# Side-chain swaps in a minibinder against a blue copper domain

The target was a blue (type 1) copper domain-containing protein from Eisenbacteria bacterium.

Target sequence: MQMGRGRFSILSAVALCLTVLSCSTKSNPVAGTTPDVIISIKANSSQLGSRAYWPSPDTVLVGTKVAWKNNDSMAHTSTQRTGAFTWDTGPISPGTRSVVVTMTAPGNYDYICTAMMHTMKGVLVVK

Starting binder: DSPEERRQRTLRILSRILDRMKRIMRRLMRRVMEEGDPRAARALARMFEAFIEVVILYFAVEDQ

This is the structural model for those sequences.
Amino acid sequence: MQMGRGRFSILSAVALCLTVLSCSTKSNPVAGTTPDVIISIKANSSQLGSRAYWPSPDTVLVGTKVAWKNNDSMAHTSTQRTGAFTWDTGPISPGTRSVVVTMTAPGNYDYICTAMMHTMKGVLVVK
Amino acid sequence: DSPEERRQRTLRILSRILDRMKRIMRRLMRRVMEEGDPRAARALARMFEAFIEVVILYFAVEDQ
Repeated sequence: MQMGRGRFSILSAVALCLTVLSCSTKSNPVAGTTPDVIISIKANSSQLGSRAYWPSPDTVLVGTKVAWKNNDSMAHTSTQRTGAFTWDTGPISPGTRSVVVTMTAPGNYDYICTAMMHTMKGVLVVK
Repeated sequence: DSPEERRQRTLRILSRILDRMKRIMRRLMRRVMEEGDPRAARALARMFEAFIEVVILYFAVEDQ
């Protein structure tokens, strides 16, 4: 894409593209998967340890679709990275809901936030 | 001492380790951000992985 004849500078085009990318949250092409359960990430939770997620512990059945709602002003994750069944939502922006994670294996799962220096734990029991 | 006293002492030790690791990571982060120091960036990455392992251990002890 060579914009040699454009009167508006490359800087103007880049600035417009950046603002559009920053606001591009409406392009979900398919109705998103509806969670069965939403677990809260509490406000001011980065150092709350086992009190950072609510409810925790939480018990769900195999097949339950779970998401996390970030009620804090910092980004957080839900990350279970030990054992055979793992998940990672990636960063969940303030005020948003995570992708859905389907609980396909029974077990007791401790999960954490992997944002730097956060000390947060949740417990999800799948049966 | 009793098992519960050992558990509580271990949690206090791990908590102090975590606090020290956070202080170190804040210093390393500042050197990365202000100086672009690649040695600090590598050290920060290693410290962060160690921090995660200590967090996991802390919660494993807490659950005992």

Every structure and binding outcome described here was computed, not measured.

## 1. Positions 22, 25, 52 and 59

The binder received isoleucine in place of Lys22 and Met25 on helix 1, and valine in place of Ile52 and Phe59 on helix 2. The first pair had touched target Met117, with Lys22 also hydrogen-bonding to target Gln47. Ile52 had met target Arg81, and Phe59 had covered target Gly49, Ile112 and Thr119 through Lys121. Computed binding fell sharply relative to the starting design, which remained the parent. No reliable pose emerged to explain the loss.

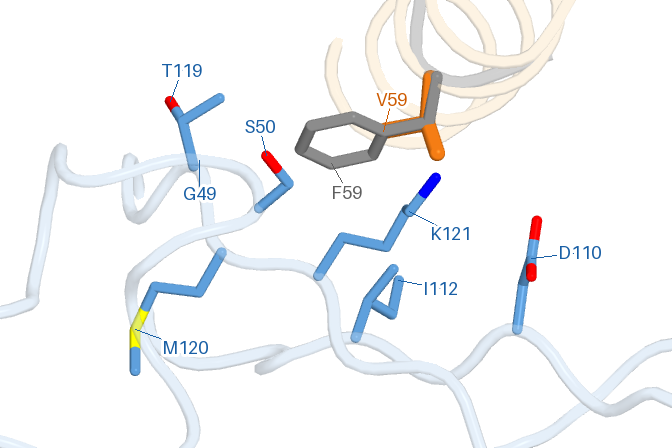
Valine (orange) in place of Phe59 (gray), overlaid on the parent's pose, with target residues including Ile112 and Met120 in blue. Here and below, any dashes link polar atoms that lie close in one sampled model; a bond that most other predictions lack is treated as absent in the text.

## 2. Position 55

Asparagine went in place of Val55, a helix 2 residue that had grazed target His118. The swap was predicted to be strongly deleterious. The binder could not be placed with confidence; possibly the amide lacked well-aligned partners in this parent.

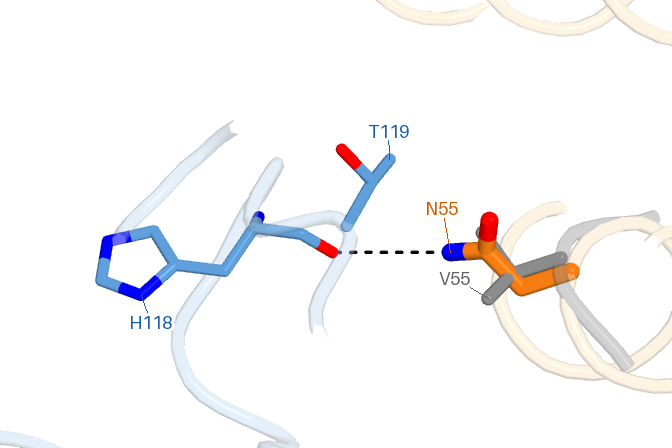
Asparagine in place of Val55, beside target His118 and Thr119.

## 3. Positions 22, 25, 26 and 52

This variant had asparagine in place of Lys22, tryptophan in place of Met25 and valine in place of Arg26, all neighbours of target Met117, plus tyrosine in place of Ile52, beside target Arg81. It came out far behind in the prediction, with a pose too uncertain to interpret.

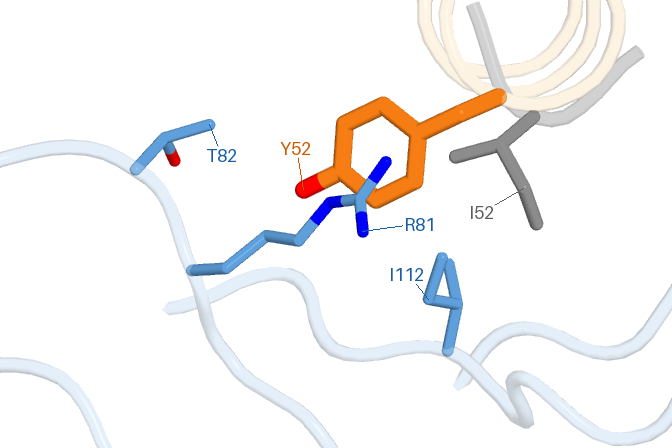
Tyrosine in place of Ile52, overlaid on the parent's pose near target Arg81, Thr82 and Ile112.

## 4. Position 52

Tyrosine in place of Ile52, which had rested against target Arg81, was next tried alone. It was expected to reduce affinity greatly. No dependable pose resulted, but the ring may have been too bulky for this site.

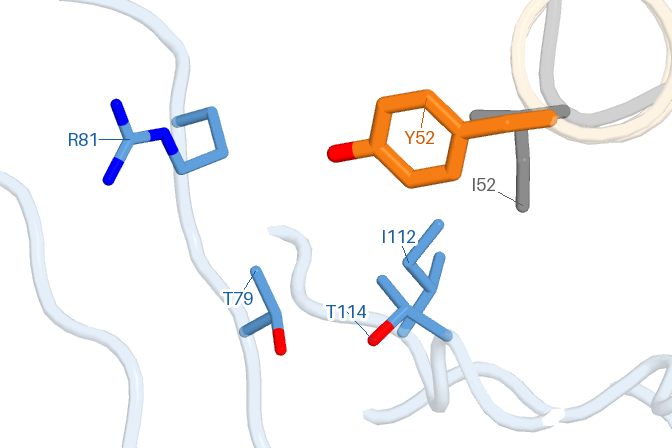
Tyrosine in place of Ile52, near target Arg81, Ile112 and Thr114.

## 5. Position 59

Tyrosine in place of Phe59 added a hydroxyl to the ring lying against target Ile112 and Met120. Computed binding went down steeply. The pose was unresolved, though burying a polar group could plausibly have been costly.

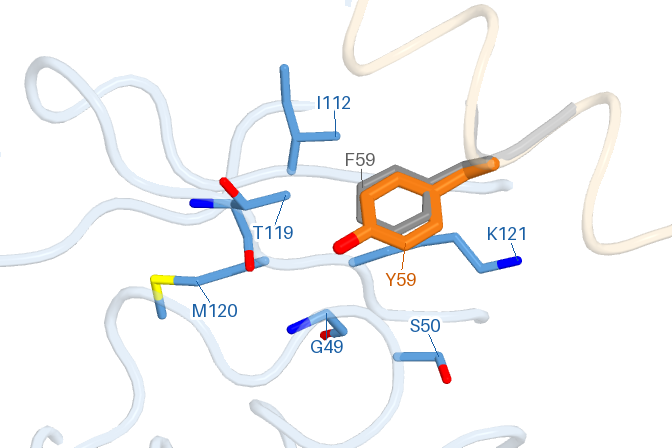
Tyrosine in place of Phe59, overlaid on the parent's pose near target Gly49, Ile112 and Met120.

## 6. Positions 22, 26, 59 and 62

Arginine in place of Lys22 and glutamine in place of Arg26 altered the face touching target Met117. Isoleucine went in place of Phe59, over target Met120, and tryptophan in place of Glu62, which had brushed target Ser50 and Lys121. The combination was predicted to be highly deleterious. Without a trustworthy pose, the cause remained open.

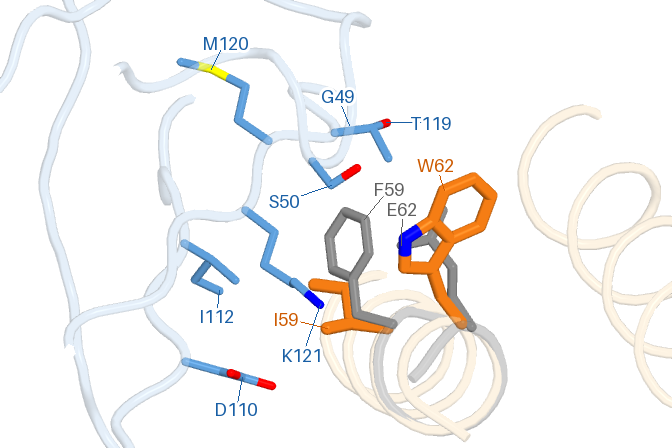
Isoleucine in place of Phe59 and tryptophan in place of Glu62, overlaid on the parent's pose near target Ser50 and Lys121.

## 7. Positions 3, 48 and 55

Glutamate went in place of Pro3, which had no steady target contact, and asparagine in place of both Phe48, which had lain against target Met116, and Val55, near target His118. The variant came out far ahead in the prediction and became the parent.

Asn48 still touched target Met116 and added hydrogen bonds to the target backbone at Thr114 and Met117. Asn55 bonded to the backbone of target His118 and lay against target Thr119. Both amides thus found polar partners along a methionine-rich loop. Since Asn55 alone had fared badly, Asn48 may have seated the helix so that both could bond, although its effect was not isolated.

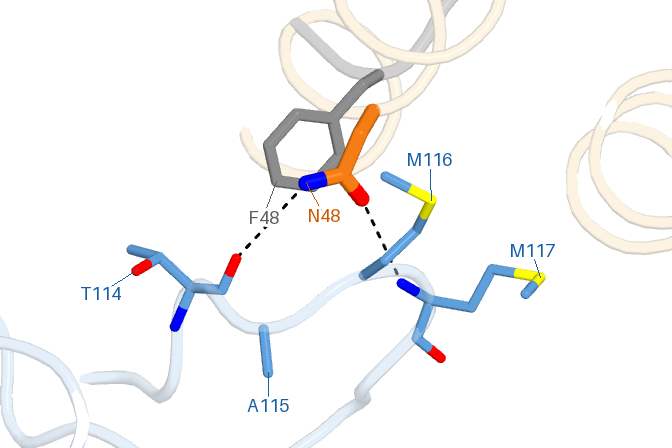
Asparagine in place of Phe48, beside target Thr114 through Met117.

## 8. Position 63

Tryptophan went in place of Asp63, near the end of helix 2, which had formed a salt bridge with target Lys121 while close to the like-charged target Asp110. Computed binding went down. Tryptophan only skimmed that lysine, suggesting that the bridge had outweighed any repulsion.

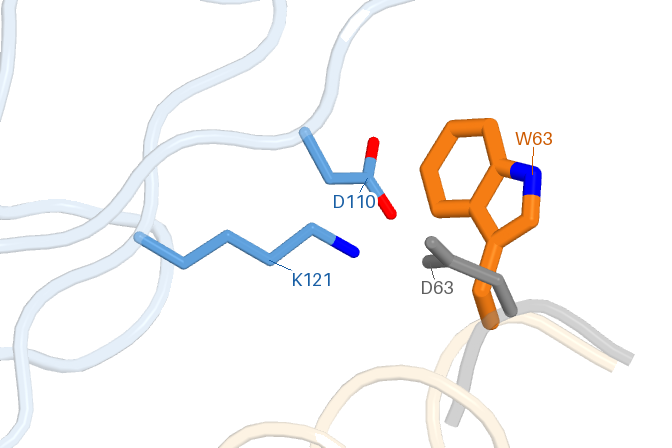
Tryptophan in place of Asp63, near target Asp110 and Lys121.

## 9. Position 51

Alanine in place of Phe51 removed a helix 2 ring that had pressed against target Met117 and Thr119. The swap was expected to reduce affinity severely. Alanine made no lasting contact, and Asn48 lost its bond to the backbone of target Met117, so the ring probably also supported neighbouring interactions.

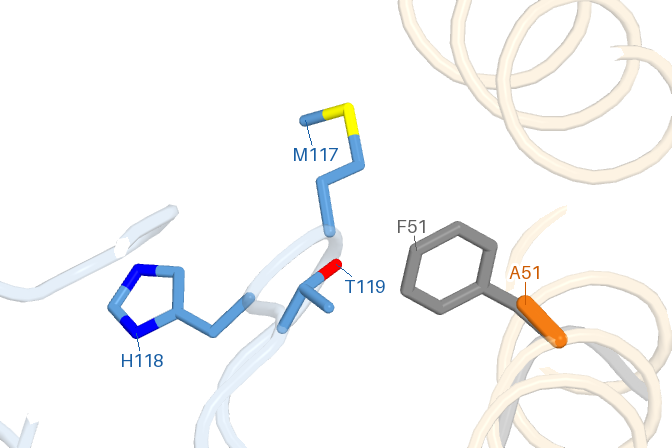
Alanine in place of Phe51, near target Met117, His118 and Thr119.

## 10. Position 18

On helix 1, lysine went in place of Leu18, which had made no consistent target contact. Computed binding went up, and the swap was carried forward. Lys18 hydrogen-bonded to target Thr119, presumably because its long, flexible side chain offered a donor that leucine lacked. Nearby packing also rearranged, with Phe59 replacing Phe51 against that threonine.

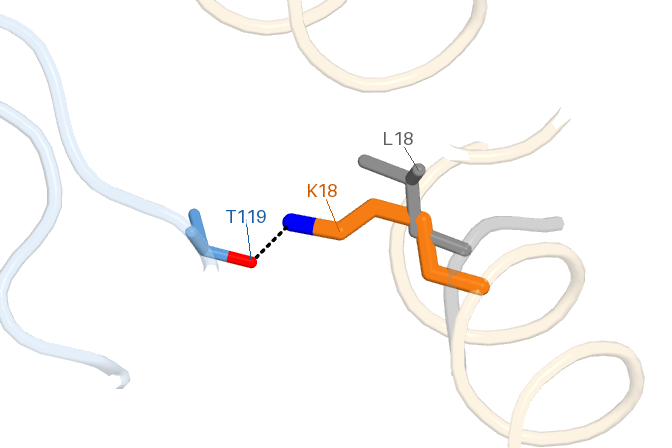
Lysine in place of Leu18, beside target Thr119.

## 11. Positions 33, 38 and 45

This variant carried lysine in place of Met33 and Pro38, and isoleucine in place of Ala45, none of which had steadily touched the target. It was predicted to be roughly neutral, and the parent was retained. The new residues likewise stayed clear, which probably explained the result.

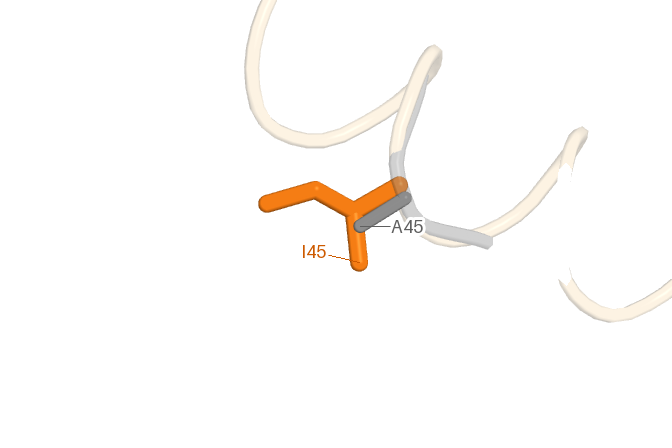
Isoleucine in place of Ala45, with no target residue near enough to draw.

## 12. Positions 8, 33, 48 and 50

Glutamine went in place of Asn48, which had bonded to the target backbone at Thr114 and Met117. Outside the interface came arginine in place of Gln8, lysine in place of Met33 and isoleucine in place of Ala50. The set was predicted to be beneficial, and all four swaps entered the parent. Gln48 kept both bonds and added one to the backbone of target Ala115. Its longer reach was a likely reason, though the other swaps may have contributed.

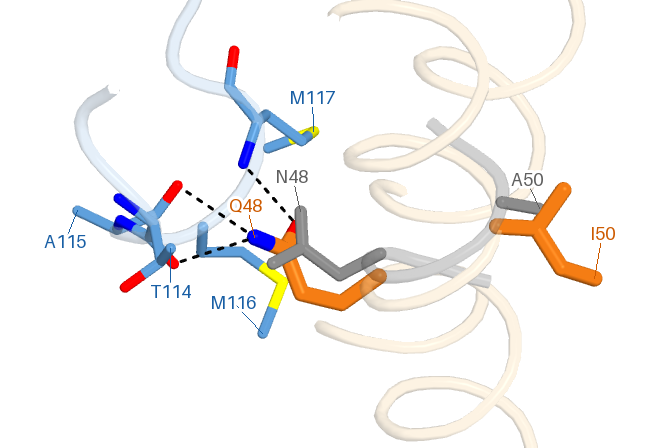
Glutamine in place of Asn48 and isoleucine in place of Ala50, with target Thr114 through Met117.

## 13. Position 51

Leucine was tried in place of Phe51, which had leaned on target Met117. Computed binding dropped markedly. The pose shifted: leucine met target Thr119, Lys18 lost its hydrogen bond, and Gln48 changed some backbone partners. Hydrophobicity alone apparently could not substitute for the ring's shape.

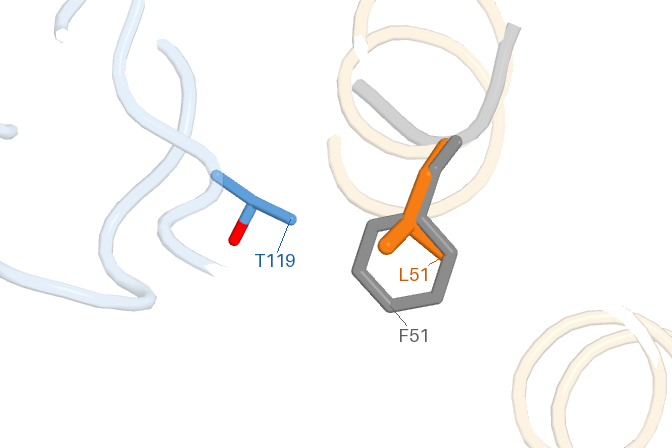
Leucine in place of Phe51 near target Thr119, with the parent overlaid on the new pose.

## 14. Positions 18, 51 and 55

The swaps were glutamate in place of Lys18, tyrosine in place of Phe51 and aspartate in place of Asn55. Phe51 had touched target Met117, while the others had hydrogen-bonded to target Thr119, and Asn55 also to the backbone of target His118. In the prediction, this variant finished far behind. Tyr51 gained hydrogen bonds to the loop, but positions 18 and 55 lost theirs, plausibly because carboxylates cannot act as donors.

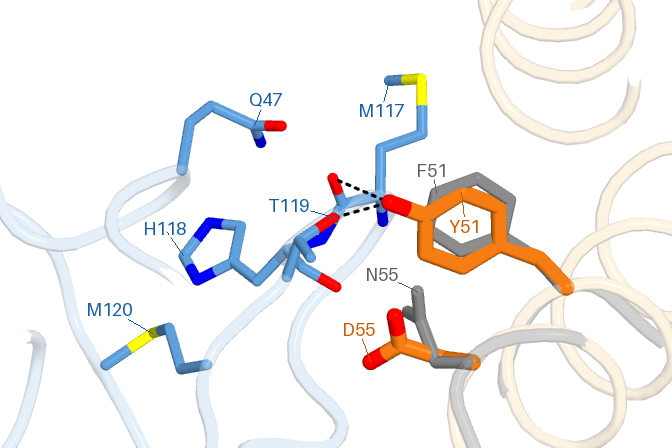
Tyrosine in place of Phe51 and aspartate in place of Asn55, near target Gln47 and Met117 through Met120.

## 15. Positions 48, 52, 55 and 59

Leucine in place of Gln48 and tyrosine in place of Asn55 replaced both amides bonded to the target backbone. Histidine went in place of Ile52, beside target Arg81 and Thr114, and tryptophan in place of Phe59, over target Met120. Together they were expected to reduce affinity drastically. No credible pose was found; lost bonds and added bulk were both possible causes.

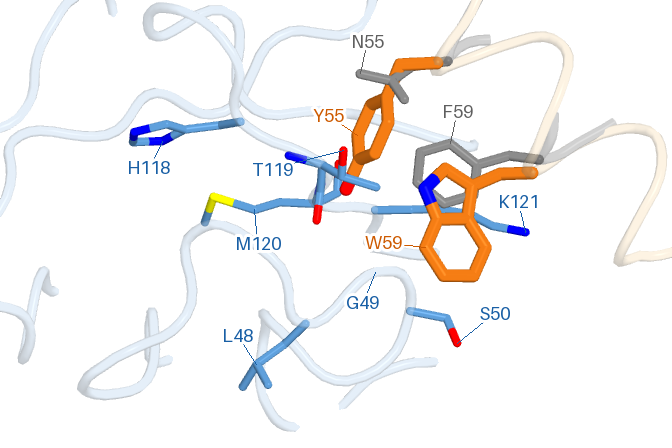
Tryptophan in place of Phe59 and tyrosine in place of Asn55, overlaid on the parent's pose near target Gly49 and His118 through Lys121.

## 16. Positions 18, 22, 25 and 56

Arginine went in place of Lys18 and Lys22, the respective partners of target Thr119 and Gln47. Phenylalanine went in place of Met25, against target Met116 and Met117, and valine in place of Ile56, against target Ile112. Computed binding declined. Arg22 bonded to both polar partners and Phe25 preserved its packing, but Arg18 lost its bond, Val56 fell out of contact, and Arg26 left target Met117. These losses may have outweighed the gains.

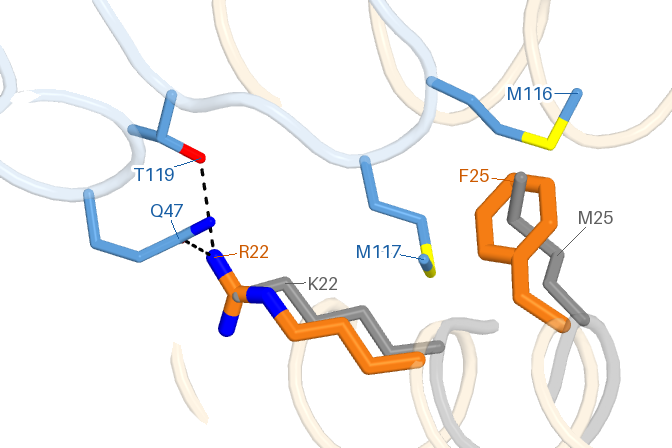
Arginine in place of Lys22 and phenylalanine in place of Met25, near target Gln47, Met116, Met117 and Thr119.

## 17. Positions 3, 18, 48 and 55

Phenylalanine in place of Lys18, tyrosine in place of Gln48 and valine in place of Asn55 changed side chains hydrogen-bonded to the target's Thr114–Thr119 loop. Proline returned in place of Glu3, away from the interface. The variant was predicted to be strongly deleterious. Of those bonds, only that from position 48 to target Thr114 survived, and new packing by Phe18 on target Thr119 seemingly could not compensate.

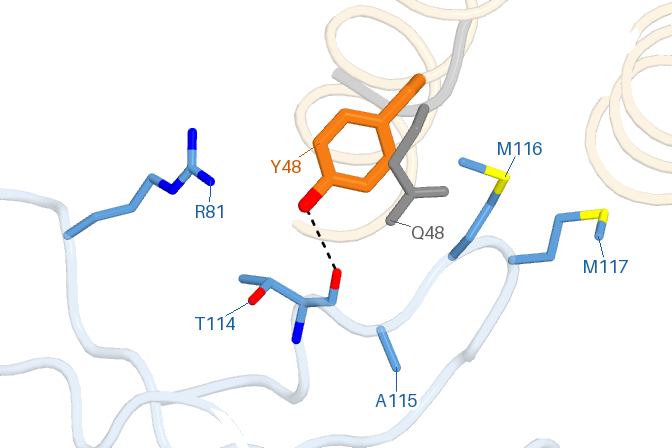
Tyrosine in place of Gln48, near target Arg81 and Thr114 through Met117.

## What the predictions favored

Variant 12 was the best design, with a confidently modelled interface and computed binding far above the start. It carried Glu3, Arg8, Lys18, Lys33, Gln48, Ile50 and Asn55.

Final binder: DSEEERRRRTLRILSRIKDRMKRIMRRLMRRVKEEGDPRAARALARMQEIFIEVNILYFAVEDQ

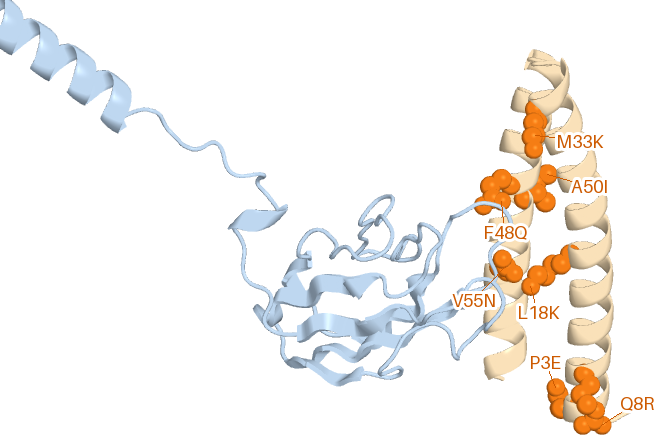
The final complex, with the target pale blue, the binder pale orange and side chains differing from the start as orange spheres.

The predictions favored hydrogen-bond donors facing the target's Thr114–Thr119 loop: lysine at binder position 18, glutamine at 48 and, alongside an amide at 48, asparagine at 55. Around these they favored closely fitted hydrophobic side chains, with Phe51 on target Met117, Ile52 on target Arg81 and Phe59 on target Met120, plus Asp63 paired with target Lys121. Lys22, Met25, Arg26 and Ile56 also lined the interface but were never tested singly.

The predictions argued against smaller, nonaromatic residues at 51, tyrosine at 52 or 59, and tryptophan at 63. Acidic or hydrophobic replacements for the donors were also disfavored, although that evidence came from combined swaps.